Minibinder variants against an aminoglycoside phosphotransferase domain-containing protein from Herpotrichiellaceae

Target sequence: MCRTTQAKKIITSLKAIPLRPQYHMENSPKFGLRRPLDGLTYKFHLEGGDAKESVYVRSDSAVKMIFDRDFGWSIWDDPDLSASRTLLGRVWDVPVINQGDRPPEGVWVSRKADKSYVYILEYLE

Starting minibinder: QGFLDEEDGEPSVNDAIAALRVMKKKGYSKRKLYLLVKLFIKSNNFSPKDKKKLLKAFKKIVKEP

A model of the two together, with the target as the first chain:
């Protein structure tokens, strides 16, 4: 049973140009959430918007960072930010009233079940 | 898989210690580092042994340049 199309060989020979970065790489990541123990970093790039209307998205998933009226800069698991969205994390020590036009650097806390996870938000520029 | 992939890593006292070192390097005061220790303990339900390890690491870290 062959599911492979033969068009792949023709396309490869016509596309001698180096691959552009994937669409998520054209917009360089703005910040990372770094796991302190081993340095694993979840990178976010600007999807669109300005100031507090900005939407950042994780480069390899649909997880989004937005400014929410009630939670401030916060991370959500719903790509459409629907009413069924789930809060994944937010900054630990910056009250919403003190937050500016971009996600604050520092300690971020993510919660799953009865466990909490700690990350460090750092800008990558 | 629409979240930070916490399932790929276990929360541990070593994660908390590493975070303290980063924040010390960023200029957090002794008082603010202690508040971070309290956050880590409250948030992660560490065992008594791990709480002791974290507090020992905190005392060492606050003395570093």
């Amino acid at each position: 049973m062959c599911r492979t199309t033969q068009a792949k060989k023709i396309i490869t020979s016509l596309k001698a140009i180096p691959l552009r970065p994937q669409y998520h790489m054209e917009n360089s990541p703005k910040f990372g959430l770094r796991r302190p123990l081993d340095g694993l970093t979840y990178k976010f790039h600007l999807e669109g918007g300005d100031a507090k209307e900005s939407v950042y998205v994780r480069s390899d998933s649909a997880v989004k960072m937005i400014f929410d009226r009630d939670f401030g800069w916060s991370i959500w698991d719903d790509p459409d930010l629907s009413a069924s969205r789930t809060l994944l994390g937010r900054v630990w020590d910056v009250p919403v009233i003190n937050q500016g036009d971009r996600p604050p650097e520092g300690v971020w806390v993510s919660r799953k079940a009865d466990k909490s996870y700690v990350y460090i938000l750092e800008y990558l520029e | 898989q629409g979240f930070l992939d916490e399932e790929d890593g276990e929360p541990s006292v070593n994660d908390a210690i590493a975070a303290l070192r980063v924040m010390k390097k960023k200029g957090y005061s002794k008082r603010k580092l202690y508040l971070l220790v309290k956050l880590f303990i409250k948030s992660n339900n560490f065992s008594p042994k791990d709480k002791k390890k974290l507090l020992k690491a905190f005392k060492k870290i606050v003395k570093e340049p």

All structures and changes in binding described here came from computation, not from experiment.

(1) Binder Ala18 to Arg, in helix 2, was combined with Leu36 to Val, in helix 3. Neither original residue had assignable contacts, since the starting design could not be placed reliably on the target. The pair was computed to be unfavorable. Placement remained uncertain, leaving no structural explanation, and the starting design stayed as the template, the best design so far.

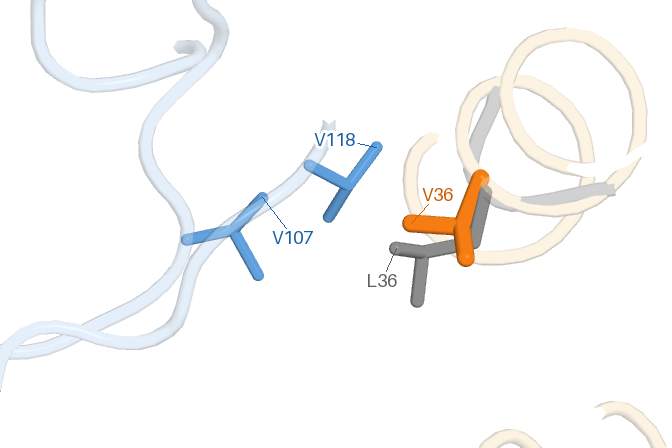
Leu36 to Val near target Val107 and Val118, with the old binder overlaid on the new pose (old side chain gray, new orange, target residues blue). These views use one predicted model apiece and draw its polar contacts as dashes; the discussion ignores those that don't recur across predictions.

(2) The replacements were Ser12 to Pro, in helix 2, and Ser43 to Arg, in helix 3; neither serine had a defined partner. This variant was computed to be favorable and became the template. Pro12 rested against target Lys115, while Arg43 lay along target Ser116 and hydrogen-bonded to it, despite the nearby positive charge of target Arg111. Proline may have stiffened the start of its helix and arginine may have reached a loop that serine could not, but their contributions were not separated.

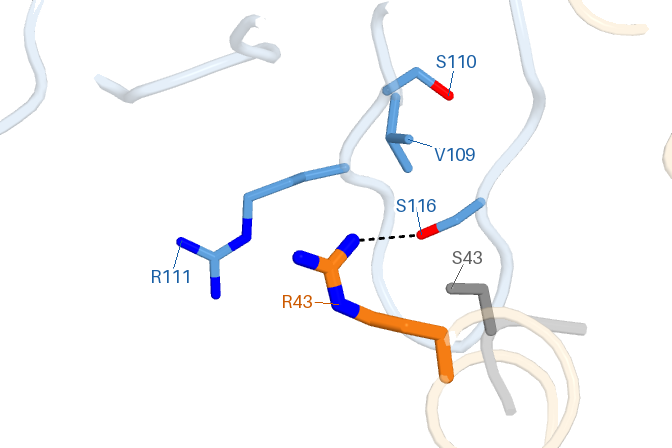
Ser43 to Arg beside target Val109, Ser110, Arg111 and Ser116.

(3) Glu6 to Lys, in helix 1, accompanied Leu36 to Ala. Glu6 had grazed target Arg35, and Leu36 had lain against target Trp92 and Val118. The result was computed to be unfavorable, and the template was kept. The binder no longer had a reliable placement. Lost hydrophobic contact, a positive charge brought near Arg35, or both could have been responsible.

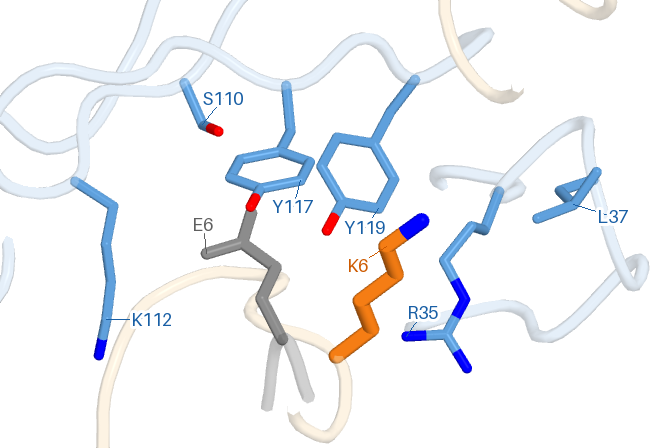
Glu6 to Lys, with target Arg35, Leu37, Ser110, Lys112, Tyr117 and Tyr119.

(4) Leu4 to Glu, in the N-terminal loop, was paired with Asp5 to Leu, in helix 1. Leu4 had contacted target Tyr42 and Tyr119, and the Asp5 backbone had hydrogen-bonded to Tyr42. Computed to be neutral, the pair was not adopted. Glu4 only brushed target Arg58, and Leu5 had no lasting partner, suggesting that this segment contributed little in that template.

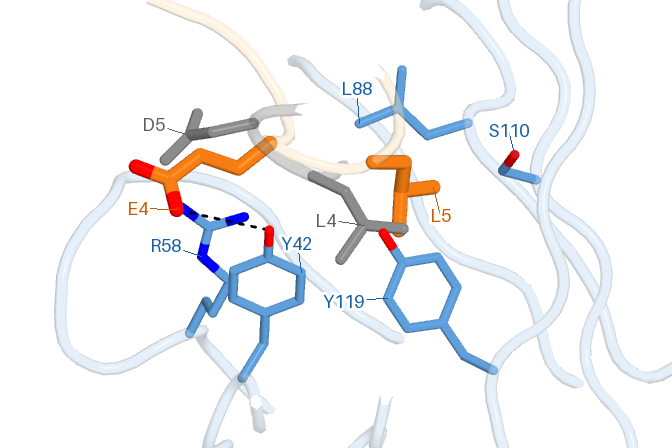
Leu4 to Glu and Asp5 to Leu near target Tyr42, Arg58, Leu88 and Tyr119.

(5) Leu39 to Phe altered a helix 3 residue that sat against target Trp92 and Val109. This single replacement was computed to be strongly favorable and was carried forward. Phe39 kept the same partners, and its broad ring probably covered that hydrophobic patch more fully. Elsewhere, binder Glu6 and Glu7 gained hydrogen bonds to target Tyr42 and Ser110, respectively, hinting at better seating overall, although binder Glu10 approached the like-charged target Asp38.

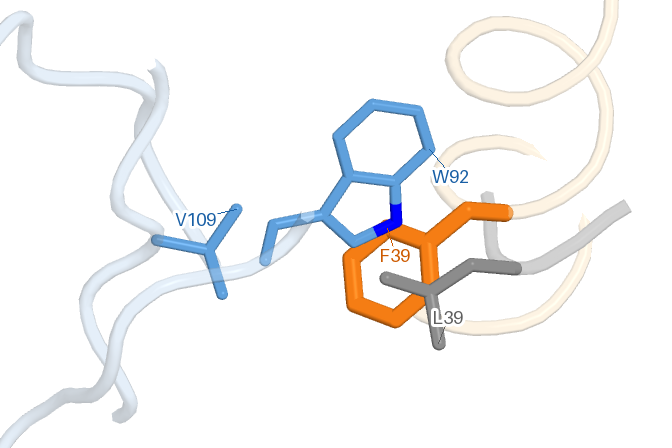
Leu39 to Phe beside target Trp92 and Val109.

(6) Gln1 to Arg, at the N-terminus, was made with Lys32 to Asp, in helix 3. Gln1 had no persistent contact, and Lys32 had lightly touched target Trp92 and Asp93. The variant was computed to be unfavorable and was dropped. Arg1 skimmed target Asp77 and Lys112, while Asp32 retained only marginal contact with Trp92. Turning a positive charge negative near Asp93 was a plausible cause, though it was not tested alone.

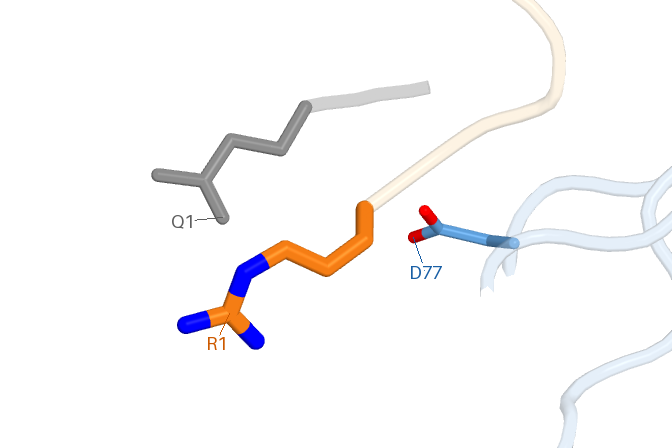
Gln1 to Arg near target Asp77, with the old binder overlaid on the new pose.

(7) Leu4 to Phe was examined alone. In this template the leucine lay against target Ser110 and Lys112. The effect was computed to be negligible, so the template stood. Phe4 kept Ser110 and exchanged Lys112 for Tyr42, apparently trading one contact for another of similar value.

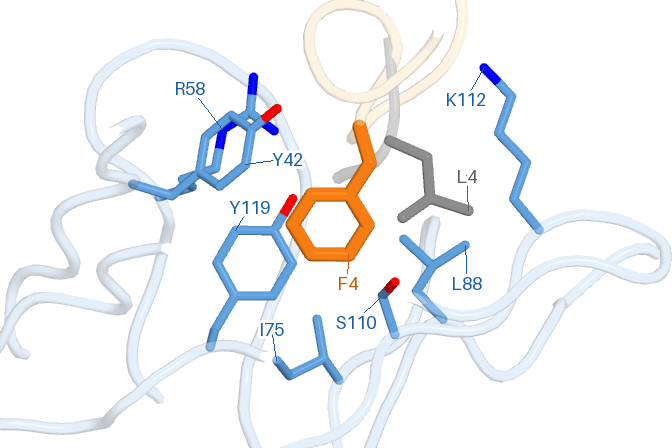
Leu4 to Phe among target Tyr42, Leu88, Ser110, Lys112 and Tyr119.

(8) Leu4 to Phe was next combined with Phe40 to Leu, in helix 3. Leu4 had the partners just described, and Phe40 had contacted target Val109, Ser116, Tyr117 and Val118. Together the replacements were computed to be strongly favorable, and both entered the template. Leu40 touched only Val118, while Phe4 nestled among target Tyr42, Leu88, Ser110 and Tyr119; binder Phe3 lost contact with Tyr119. Comparison with variant 7 pointed to Leu40, alone or in cooperation with Phe4. The smaller side chain may have relieved crowding against the target strand.

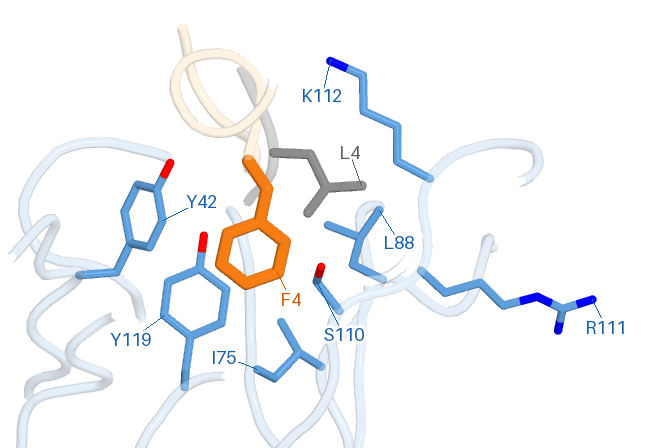
Leu4 to Phe, with target Tyr42, Ile75, Leu88, Ser110 and Tyr119.

(9) Gly2 to Ala, in the N-terminal loop, was joined by Asp5 to Ser. The Gly2 backbone had hydrogen-bonded to target Arg58, and Asp5 had formed a salt bridge with target Lys112. The combination was computed to be neutral and was not retained. Ala2 had no stable contact, and Ser5 only grazed target Tyr42 and Lys112, so the original polar interactions appeared dispensable.

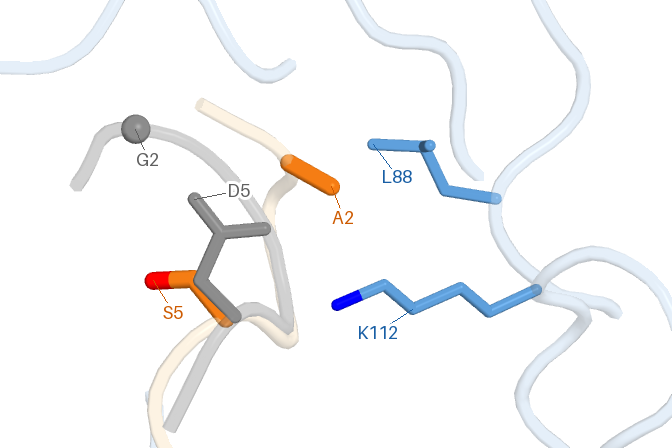
Gly2 to Ala and Asp5 to Ser near target Leu88 and Lys112, with the old binder overlaid on the new pose.

(10) Ala19 to Leu enlarged a helix 2 residue facing target Val118. It was computed to be strongly unfavorable, and the template kept alanine. Leu19 reached target Pro36, Val107, Val118 and Ile120, and binder Met23 also met Ile120. However, binder Phe4 left target Leu88, Glu7 lost its backbone hydrogen bond to target Arg35, and Asp8 lost its salt bridge to target Lys112. The added bulk probably shifted the binder, gaining local contact at the expense of the N-terminal region.

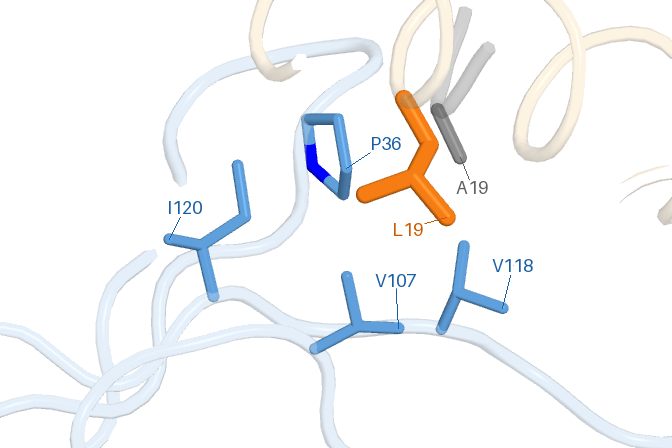
Ala19 to Leu among target Pro36, Val107, Val118 and Ile120.

(11) Gly2 to Gln revisited the residue whose backbone bonded to target Arg58. The change was computed to make little difference and was set aside. Gln2 brushed target Arg58, Val63, Leu88 and Lys112. Binder Asp5 gained a salt bridge to Arg58, while Phe4 lost contact with Leu88 and Glu6 lost its hydrogen bond to target Tyr42. This end of the binder seemed able to rearrange at little cost.

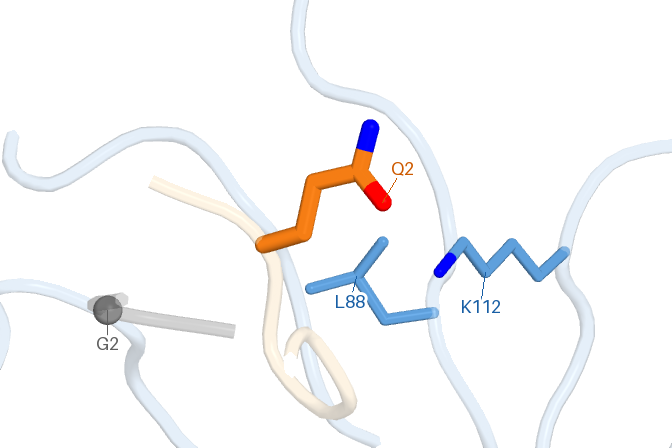
Gly2 to Gln near target Leu88 and Lys112, with the old binder overlaid on the new pose.

(12) Glu7 to Gln removed a charge from helix 1. Glu7 had hydrogen-bonded to target Ser110 and Tyr119, leaned on Tyr117 and made a backbone hydrogen bond to Arg35. The replacement was computed to be unfavorable and was discarded. Gln7 held no steady contact, binder Phe3 left target Arg58 and Val63, and Glu6 left target Leu40. Binder Asp8 gained a salt bridge with Arg35, and Lys26 neared the like-charged target Arg34. As glutamine is similar in size, the carboxylate, a stronger acceptor for hydroxyl groups, probably anchored this segment.

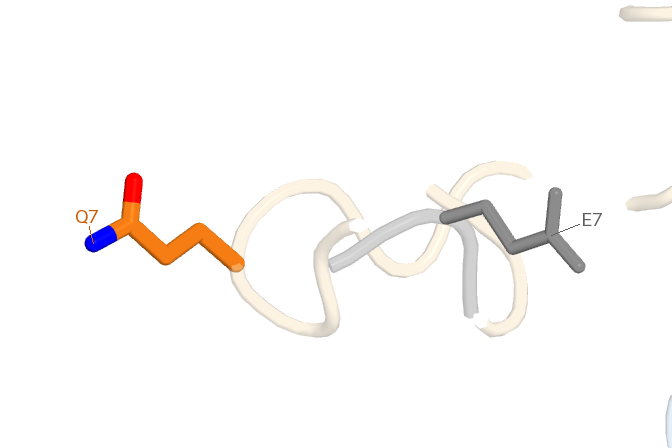
Glu7 to Gln, with the old binder overlaid on the new pose and no target residue near enough to draw.

(13) Asp8 to Phe, in helix 1, was tested with Tyr28 to Lys, in the loop after helix 2. Asp8 had paired with target Lys112; Tyr28 had hydrogen-bonded to target Asp93 and covered Val107. This variant was computed to be strongly unfavorable, leaving the template unchanged. Phe8 lay against target Arg35, and Lys28 scarcely reached Asp93. Binder Glu6 lost target Leu40, and Glu7 lost its bonds to Arg35 and Ser110. Either replacement could have loosened the interface, as each removed a well-matched polar interaction.

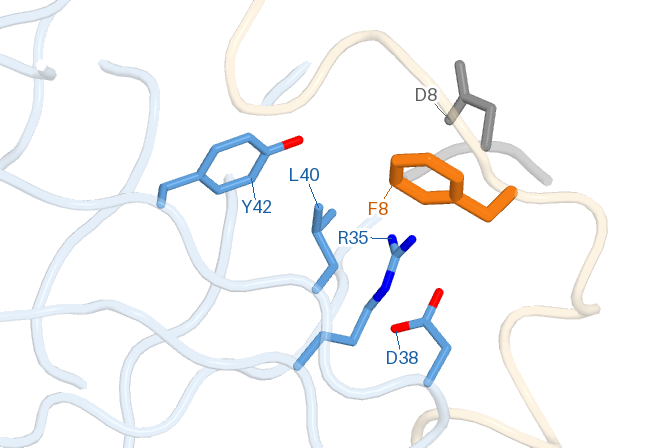
Asp8 to Phe near target Arg35, Asp38, Leu40 and Tyr42, with the old binder overlaid on the new pose.

(14) Ala18 to Asp was combined with Asn44 to His, in helix 3. Ala18 had sat against target Pro36 and Leu37, and Asn44 had hydrogen-bonded to the backbone of target Ser116. The pair, computed to be strongly unfavorable, was rejected. Asp18 kept only Pro36, and His44 found no stable partner. Binder Glu7 and Glu10 lost their hold on target Arg35 and Leu37, respectively, although new contacts formed with target Tyr117 and Tyr119. A charge on a nonpolar surface and the lost Ser116 bond were both plausible causes.

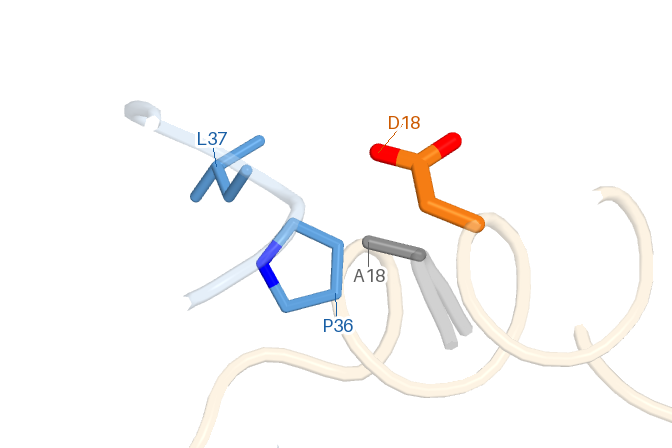
Ala18 to Asp beside target Pro36 and Leu37.

(15) Asp5 to Ser was made alone, at the residue bridging to target Lys112. Its effect was computed to be neutral, and the template remained. Ser5 lightly touched target Tyr42 and Lys112, and binder Phe4 lost target Leu88. In agreement with variant 9, the salt bridge seemed to add little, perhaps because binder Asp8 could also engage Lys112.

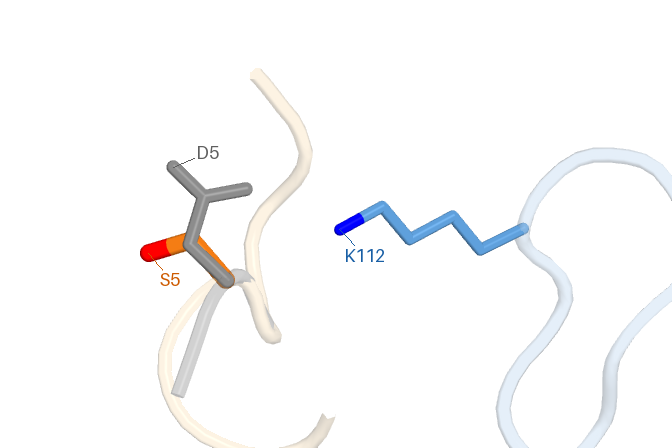
Asp5 to Ser near target Lys112.

(16) Glu7 to Ser was paired with Glu10 to Asp, in the loop after helix 1. Glu7 had engaged target Arg35, Ser110, Tyr117 and Tyr119. Glu10 had lain against target Leu37, near Asp38, with its backbone bonded to Tyr117. The variant was computed to be unfavorable and was not kept. Asp10 preserved those contacts, whereas Ser7 merely grazed Arg35. Binder Glu6 lost target Leu40 and Tyr42, and Asp15 lost Arg35. Together with variant 12, this suggested that losing the position 7 carboxylate was the main cost.

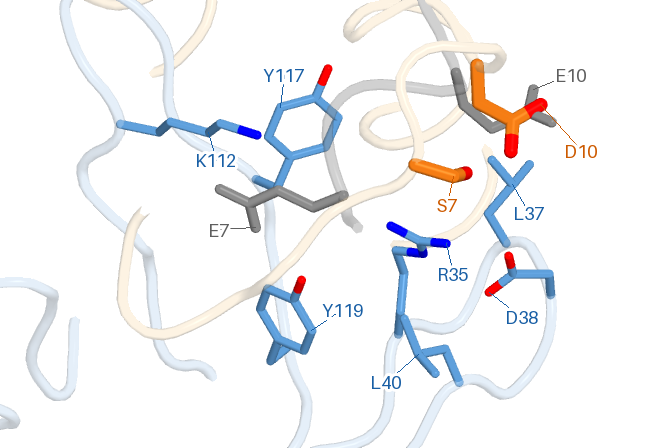
Glu7 to Ser and Glu10 to Asp, with target Arg35, Leu37, Asp38, Tyr117 and Tyr119.

Variant 8 was the best design overall, carrying Leu4 to Phe, Ser12 to Pro, Leu39 to Phe, Phe40 to Leu and Ser43 to Arg. It had a confidently modelled interface and was computed to be far more favorable than the start.

Final minibinder: QGFFDEEDGEPPVNDAIAALRVMKKKGYSKRKLYLLVKFLIKRNNFSPKDKKKLLKAFKKIVKEP

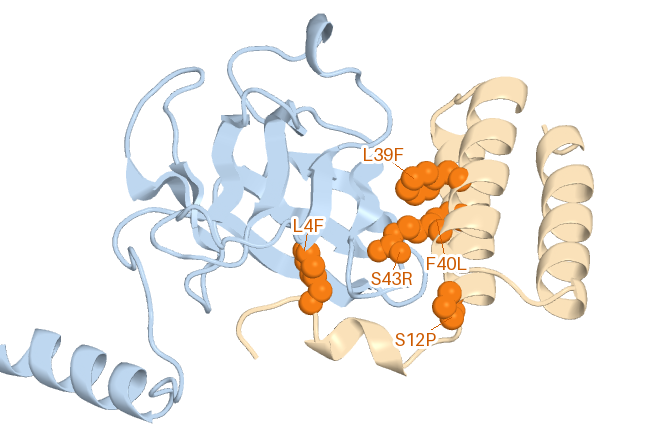
The final complex, with the target pale blue, the binder pale orange and side chains differing from the start as orange spheres.

The predictions favored a hydrophobic core with carefully matched sizes: binder Phe39 against target Trp92 and Val109, Leu36 beside it on Trp92, and Leu40 and a small Ala19 against target Val118. Extra bulk at position 19, or at position 40 in the presence of Phe4, was disfavored despite touching more of the target. Among polar residues, the clearest preference was for glutamate at binder position 7, bonded to target Ser110 and Tyr119.

Paired replacements gave weaker support for binder Pro12 and Arg43 along the target loop around Lys115 and Ser116, and for retaining Asp8 by target Lys112, Ala18 on Pro36 and Leu37, Tyr28 and Lys32 by Asp93, and Asn44 by Ser116. They also cautioned against shortening Leu36, charging position 18 or placing an acid at position 32. Binder positions 2, 4 and 5 were predicted to tolerate the side chains tried.